Shaping a minibinder against enolase-phosphatase E1

The starting design is a 65-residue minibinder that lays two helices against enolase-phosphatase E1 from Rhabditida.

Target sequence, possibly one domain of the protein: MKVRLNSQQSFWTVSVEPDWSDVFLDVSYSSKSSFWSFAAGKQVGIHPNVYPDVFPVLQKLHSSGTPIYIYSSGSVQAQKLLFKYSLTGDITTILSGYFDTNIGYKQDSTSYEKIAVSIKKDPAKILFLTDVEKEAYAAKAAGFQCKLVLREGNAPLTEQALKDFKTICNFKELL

Starting binder sequence: NKEERKRELREDLEEVKDLIMDSYKEKVAELVKNGDLEEAKRYKERMFRVRPETKKDIEEDLDRI

The two are predicted to dock like this:
């Protein structure tokens, strides 16, 4: 059994219960290149689906009672359509909500403040997953927890961002 | 303005449908190559659900805000 009491002390470790209760996924869509990338990774080639590790982990999080949300520049209607018809099946059944730029821009910390109010949650209990460091800084400024997702082919992150944020390269690391 | 937002929403939806259709076409080709013809038919049926929607139905949904 491992417990992490704070980031400055590693004195006791217990099987980690996450100190977050809600997960937000950044989803980027580029109309020019006709591809999707998730905060959890980037689709390569012409397959517009999540990486193979993402859905099994999201299913486990959902099964354990963790609400999962999407925040994307694509409209909520477009997000629902994409996730309903994904190659991995209808993912909408495990998602608790969707946000687009109607609530604000993804690099603006005010947007994340509004999201936390909208879902009635303490920002410190929300984990935001993104591969875009400016979005991570915006979410952190609003009090969210953030992790940067590293996948092959993603834009390089600055050394400062790698110091400021924990990183994951596979969603199994959330479990 | 409203007209610009409606146009942007339509463009987003059309692009997502094209993305889904392209991914399904590739999946069907893979399944046929592997001899999985029944599964290929199921993906083809999903393709019809994504794209047989008429322009009229799509435009009515956009006007319902």
């Amino acid at each position: 059994m491992k417990v992490r009491l704070n980031s400055q002390q590693s004195f006791w470790t217990v099987s980690v219960e996450p100190d977050w209760s809600d997960v937000f996924l950044d989803v980027s869509y580029s109309s020019k290149s006709s591809f999707w990338s998730f905060a959890a990774g980037k689709q390569v080639g012409i397959h517009p689906n999540v990486y193979p590790d993402v859905f099994p982990v999201l299913q486990k999080l959902h099964s354990s009672g963790t609400p999962i949300y999407i925040y994307s520049s694509g409209s909520v209607q477009a997000q629902k359509l994409l996730f309903k018809y994904s190659l991995t099946g209808d993912i909408t059944t495990i998602l608790s909500g969707y946000f687009d730029t109607n609530i604000g821009y993804k690099q603006d910390s005010t947007s994340y403040e509004k999201i936390a109010v909208s879902i009635k949650k303490d920002p410190a209990k929300i984990l935001f997953l993104t591969d875009v460091e400016k979005e991570a800084y915006a979410a952190k400024a609003a009090g969210f927890q953030c992790k940067l997702v590293l996948r092959e082919g993603n834009a390089p992150l600055t050394e400062q961002a790698l110091k400021d944020f924990k990183t994951i390269c596979n969603f199994k690391e959330l479990l | 303005n409203k007209e610009e937002r409606k146009r942007e929403l339509r463009e987003d939806l059309e692009e997502v449908k094209d993305l889904i259709m392209d991914s399904y076409k590739e999946k069907v080709a893979e399944l046929v190559k592997n001899g999985d013809l029944e599964e290929a038919k199921r993906y083809k049926e999903r393709m019809f659900r994504v794209r047989p929607e008429t322009k009229k139905d799509i435009e009515e949904d956009l006007d319902r805000i």

Every structure here is a computed model, and every effect on binding is a prediction, not a measurement.

The binder's first helix makes most of the contacts. Its L9, L13, V16 and I20 follow a target helix bearing Q77, A78, L81, L82 and Y85, while its Y24 and K27 reach the target's loop residue L87. The second helix also meets target Y85 and L87. Each candidate carries substitutions in the binder and is compared with the reference, the best design so far.

What does Y24H/E26D do to the starting design? Binder Y24 rests on target Y85 and L87 and hydrogen-bonds to the Y85 backbone, while binder E26 touches target I46 and hydrogen-bonds to H47. The pair is predicted to impair binding, and no reliable pose emerges. Both new side chains are shorter and may fall short of those partners.

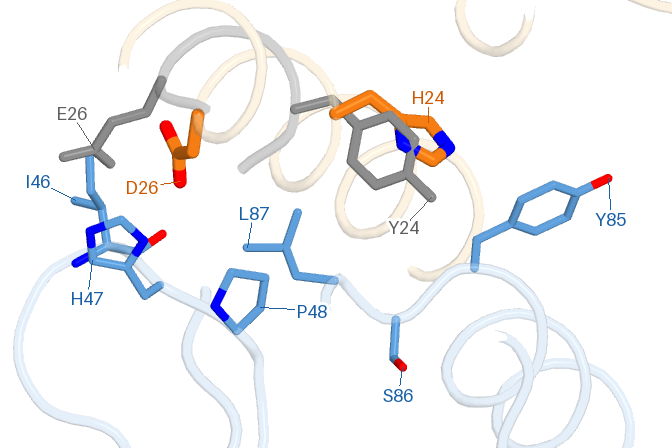
Y24H/E26D is overlaid on the earlier pose near target H47, Y85 and L87, with old side chains gray, new ones orange and target residues blue. Each close-up shows one of several predicted models, with close polar atoms joined by dashes; the text follows the consensus of the predictions, so the two can differ.

How does V16I fare? Binder V16, in the middle of the first helix, sits against target W36, A78, L81 and L82. Predicted binding is much stronger, and this candidate becomes the reference. The isoleucine keeps L81 and L82 and trades the other two for target Y29, while binder R46 gains hydrogen bonds to the backbone of target S86 and L87. One extra carbon probably fills this hydrophobic patch better and helps seat both helices.

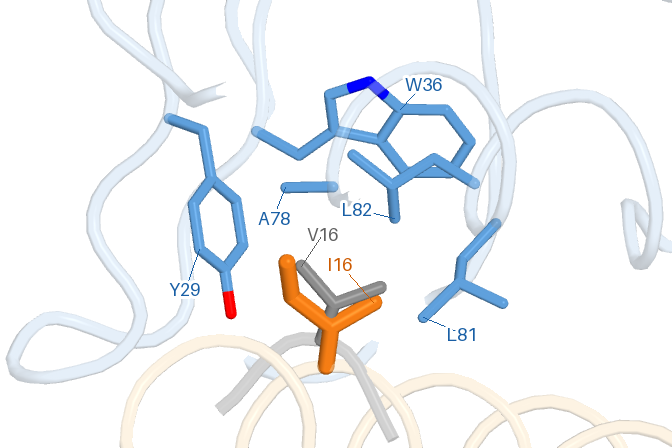
V16I is shown among target Y29, W36, A78, L81 and L82.

What about L19F/E53L? Binder L19 only grazes target L82, and E53, on the second helix, lies against target Y85 and bonds to it through the backbone. This candidate is predicted to diminish binding sharply and cannot be placed with confidence. The phenylalanine may be too bulky, though either substitution could be responsible.

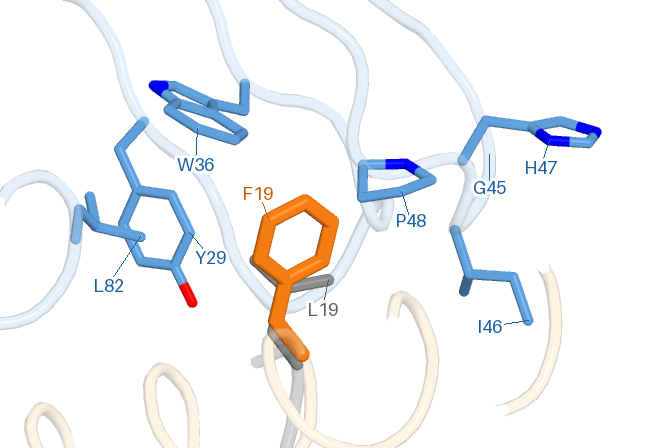
L19F is overlaid on the earlier pose near target W36, P48 and L82.

What happens with L19I/T54L? It replaces the same lightly engaged leucine, along with a second-helix threonine that leans on target Y85. Predicted binding is far weaker, and the model finds no dependable pose. Both new residues suit a nonpolar surface in principle, so the contacts leave this unexplained.

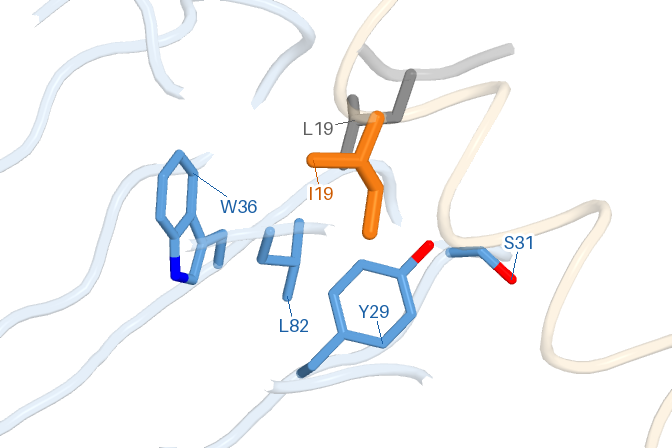
L19I is overlaid on the earlier pose near target Y29, W36 and L82.

Where does L13N/E15I lead? Binder L13 covers target Q77, A78 and L81, and binder E15 hydrogen-bonds to target S31. The pair is predicted to impair binding severely, leaving the pose uncertain. A plausible reason is that it puts a polar amide on a hydrophobic patch and removes a hydrogen-bonding group beside a serine.

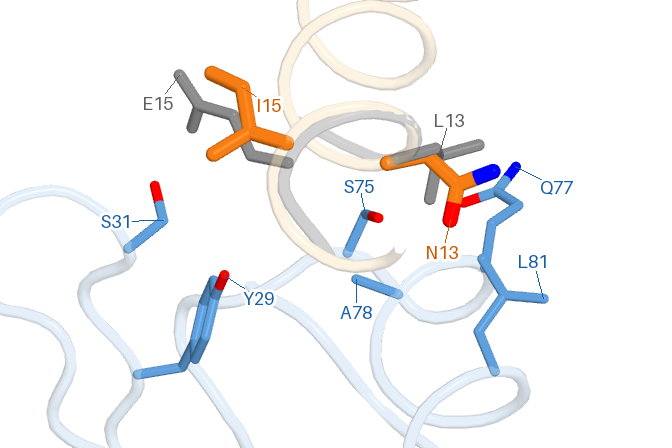
L13N/E15I is overlaid on the earlier pose near target S31, Q77, A78 and L81.

And L9R/E26N? Binder L9 rests on target Q77, while binder E26 touches target I46 and hydrogen-bonds to the H47 backbone. Predicted binding is much weaker, with no trustworthy placement. A charged, flexible arginine may cover Q77 less well than leucine, but its effect cannot be separated from the asparagine's.

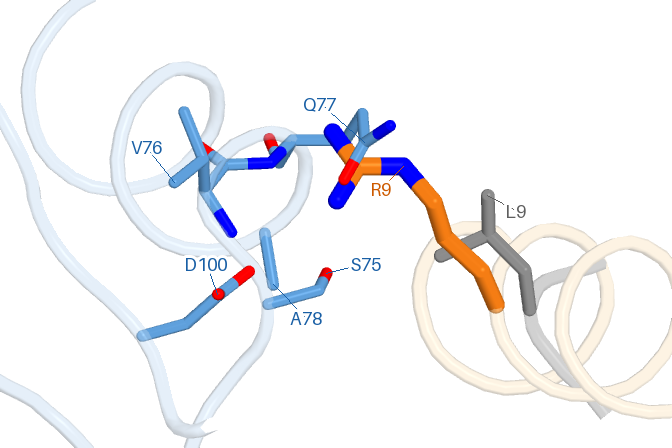
L9R is overlaid on the earlier pose near target S75, Q77 and A78.

What comes of Y24W/E53G? Binder Y24 lies on target L87 and bonds to the Y85 backbone, and binder E53 sits against that same Y85. Together they are predicted to improve binding, and both carry forward. The tryptophan keeps the tyrosine's contacts, and the glycine keeps its position's backbone hydrogen bond to Y85. The larger ring may cover L87 better, or dropping the glutamate may make room for Y85.

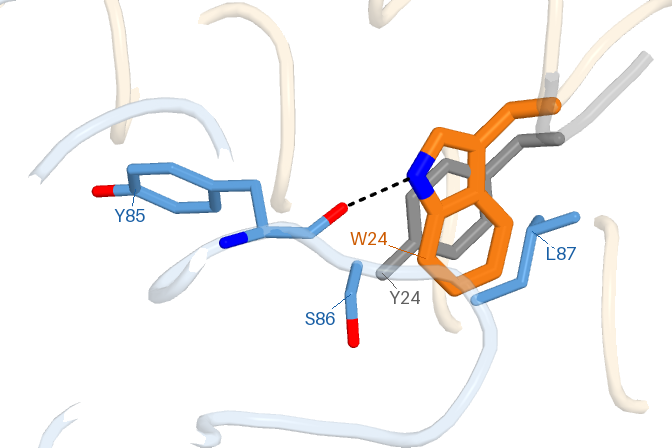
Y24W is shown beside target Y85, S86 and L87.

How does D12E/W24Y compare? Binder D12 just brushes target S75 and A78, and binder W24 holds the site at target Y85 and L87. This pair is predicted to diminish binding greatly. The longer glutamate hydrogen-bonds to both the side chain and backbone of S75, but the pose shifts, and binder L13 and I20 lose target L81 and L82, respectively. The new bonds apparently do not offset the lost packing.

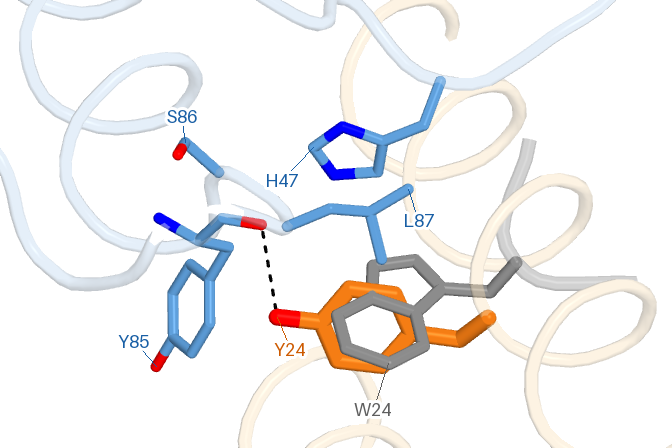
W24Y is shown near target H47, Y85, S86 and L87.

What is the effect of E15D/I16S? Binder E15 touches target S31, and binder I16 nestles among target Y29, A78, L81 and L82. Predicted binding is far weaker, and no convincing pose appears. A small polar serine probably leaves the hydrophobic patch unfilled, though the shorter acid may contribute.

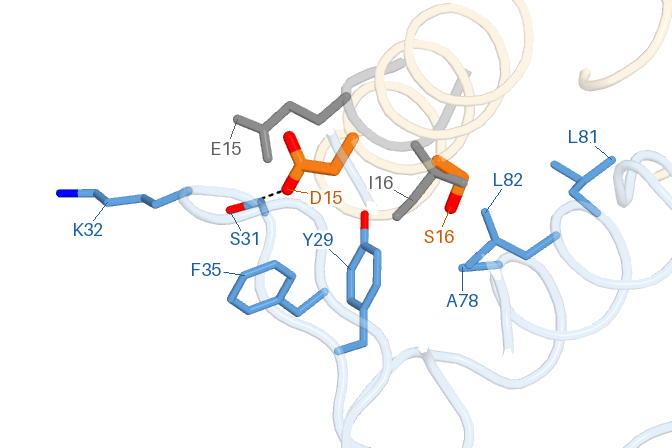
E15D/I16S is shown near target Y29, S31, A78, L81 and L82.

What does W24Y do alone? The tryptophan it replaces lies on target L87 and bonds to the Y85 backbone. The substitution is predicted to impair binding heavily. Tyrosine keeps both contacts, yet binder I16 and I20 lose target L82, and binder K27 loses L87. In this setting the larger ring seems to help seat the whole helix, and its removal could account for the D12E/W24Y result.

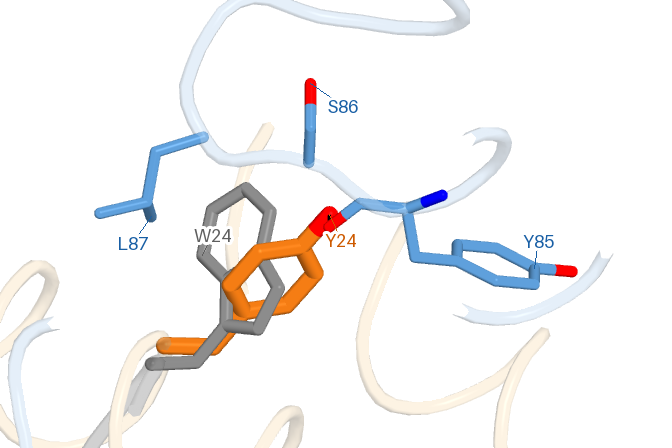
W24Y is shown beside target Y85, S86 and L87.

What follows from D12E/K27R/Y43M/D57L? Binder D12 is marginally in touch with target S75 and A78, K27 rests on target L87, and Y43 skims it. Binder D57 forms a salt bridge with target K84 and a hydrogen bond with Y85. Predicted binding is essentially unchanged, so the reference stays. The glutamate bonds to S75, the arginine keeps L87, the methionine makes no lasting contact, and the leucine swaps polar partners for target L81. Gains and losses may cancel.

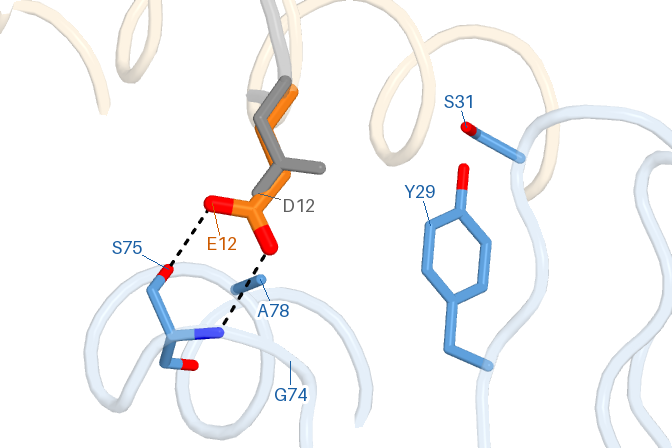
D12E is shown near target G74, S75 and A78.

How does L19I behave by itself? In this reference, binder L19 leans on target I46. The substitution leaves predicted binding about level and is not kept. Isoleucine touches target P48 instead, apparently exchanging one nonpolar contact for a comparable one.

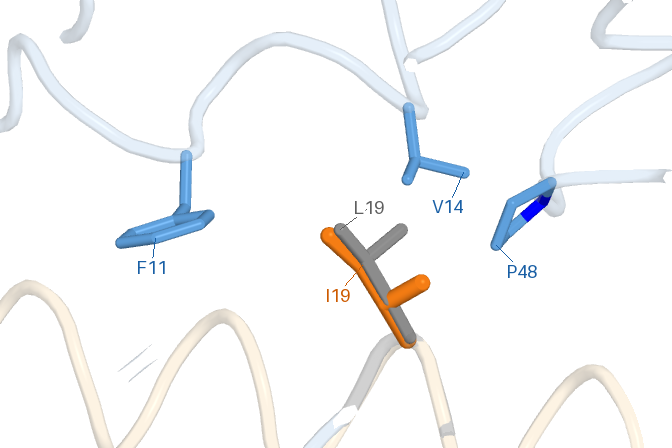
L19I is shown near target F11, V14 and P48, with the old binder overlaid on the new pose.

What does L13F/E15M bring? Binder L13 spans target Q77, A78 and L81, and binder E15 sits by target S31. Predicted binding is much weaker, and the binder has no reliable placement. The rigid ring may not fit where leucine does, or the serine's surroundings may favor a polar neighbor over methionine.

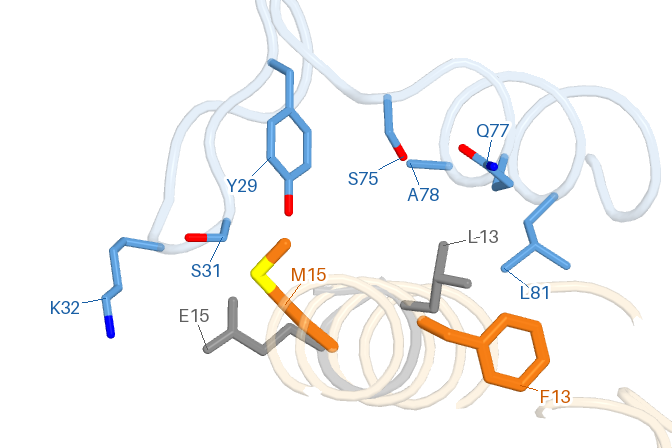
L13F/E15M is overlaid on the earlier pose near target S31, Q77, A78 and L81.

How do D12E/L19I/W24Y/T54L act together? Binder D12 grazes target S75 and A78, L19 touches target I46, W24 meets target Y85 and L87, and T54 lies on target L81 and Y85. The set is predicted to boost binding and becomes the reference. The glutamate bonds to S75, the isoleucine reaches target W36, and the leucine keeps the threonine's partners with a more hydrophobic side chain. The tyrosine bonds to the backbone of both Y85 and S86, and binder R46 regains its bond to target S86. Since D12E/W24Y and L19I/T54L each lose as pairs, the benefit seems to depend on the combination, possibly including the glycine now at binder position 53.

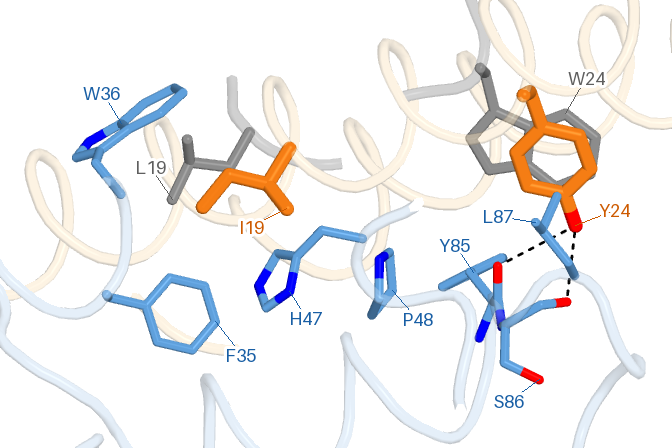
L19I and W24Y are shown with target W36, P48, Y85, S86 and L87.

What happens under E12W/E26K? Binder E12 hydrogen-bonds to the side chain and backbone of target S75, while binder E26 hardly reaches target I46. The candidate is predicted to diminish binding substantially. Tryptophan lies against target Y29 and A78 without the S75 bonds, lysine meets target H47, and binder L9 loses target Q77. Giving up the polar anchor is a likely cost, though the charge reversal may matter too.

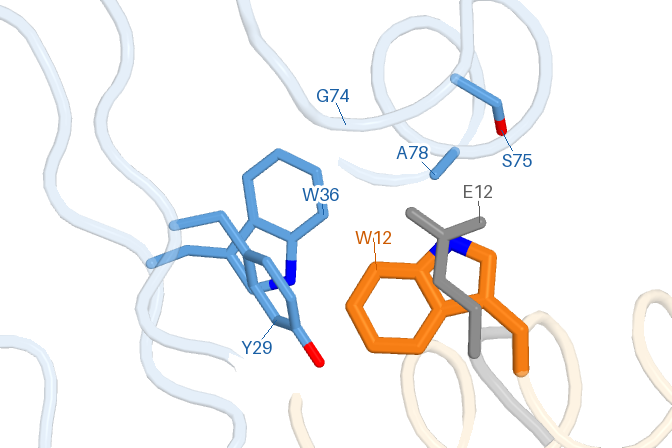
E12W is shown near target Y29, S75 and A78.

What about I16G/K27Y? Binder I16 now rests on target A78, and binder K27 on target L87. Predicted binding is far weaker, with no credible pose. Glycine removes the hydrophobic side chain and tends to loosen a helix, which could explain the loss, although the tyrosine is not tested separately.

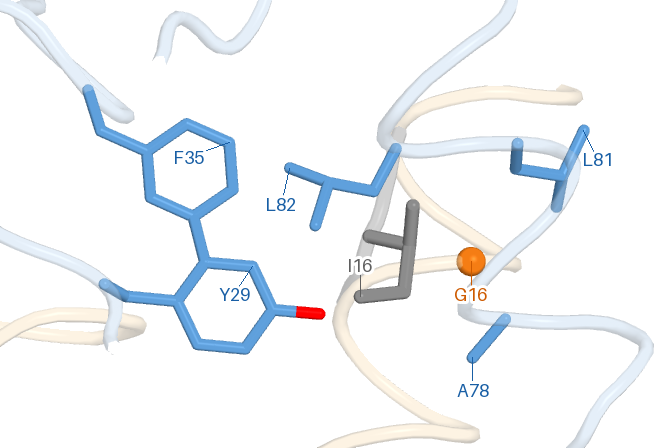
I16G is shown near target A78, L81 and L82.

How does I19L/L54N turn out? Binder I19 contacts target W36, and binder L54 covers target L81 and Y85. The pair is predicted to impair binding greatly. The new leucine only skims target S34, W36 and I46, the asparagine holds no steady contact, and binder Y24 and R46 lose their bonds to target S86. Leucine and isoleucine are comparable at position 19 in an earlier reference, so suspicion falls more on the polar asparagine.

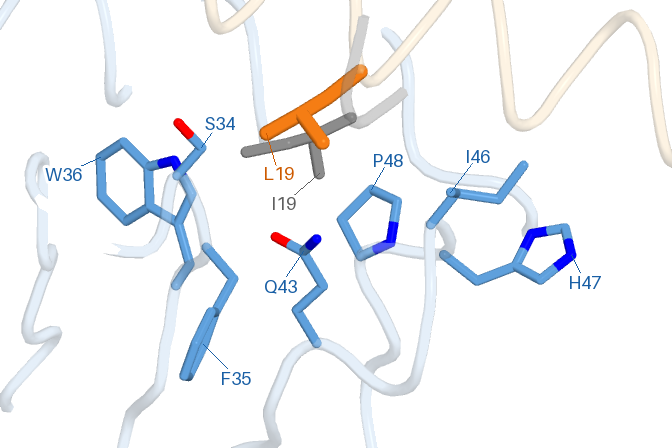
I19L is shown near target S34, W36 and I46.

What does E26T change? Binder E26 has only a faint contact with target I46. Predicted binding stays much the same, and the reference stands. Threonine is just as loosely engaged, with target H47, which suggests that this position now lies at the fringe of the interface.

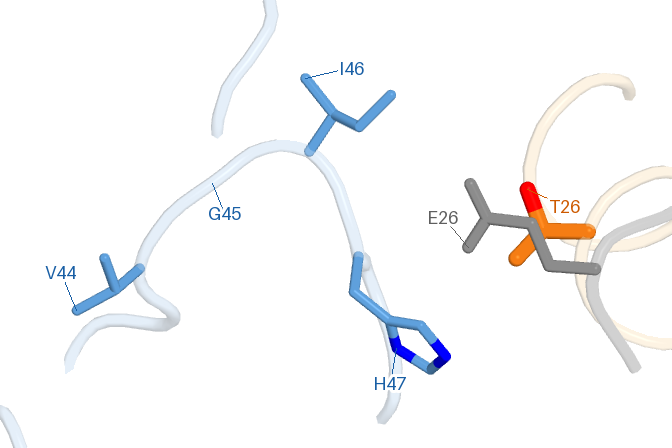
E26T is shown near target I46 and H47.

The best design overall is the D12E/L19I/W24Y/T54L candidate, which differs from the start by D12E/V16I/L19I/E53G/T54L. Its interface is modelled with confidence, and its predicted binding is much stronger than the starting design's.

Final binder sequence: NKEERKRELREELEEIKDIIMDSYKEKVAELVKNGDLEEAKRYKERMFRVRPGLKKDIEEDLDRI

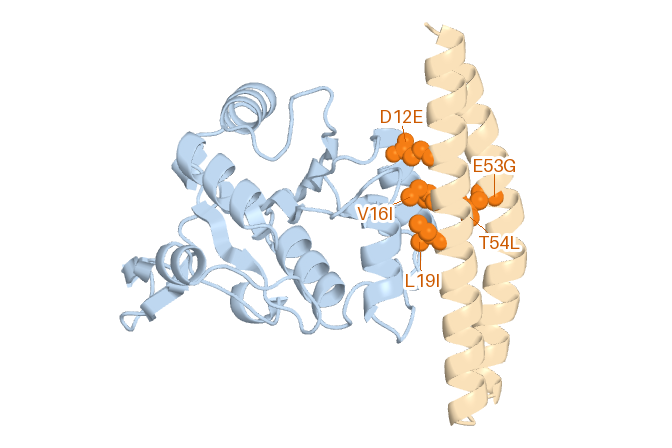
The final complex shows the target in pale blue and the binder in pale orange, with side chains that differ from the start as orange spheres.

For this target, the predictions favor aliphatic side chains along the helix running from Q77 to Y85. Binder L9, L13, I16, I20 and L54 supply them, with I19 against target W36. Isoleucine at 16 is the clearest single gain. Around this core, the favored design uses binder E12 to bond to target S75, R46 to bond to the backbone of target S86 and L87, and D57 to pair with target K84, while G53 bonds to target Y85 through the backbone.

At binder position 24, the predictions favor a large aromatic that covers target L87 and bonds to the nearby backbone, with the choice of tryptophan or tyrosine depending on the rest of the interface. Position 26 accepts threonine as readily as glutamate. The predictions disfavor candidates with serine or glycine at 16, asparagine at 13 or 54, arginine at 9, bulky rings at 12, 13 or 19, or a replacement for glutamate at 15. Each of these comes paired with another substitution, so they are cautions rather than isolated effects.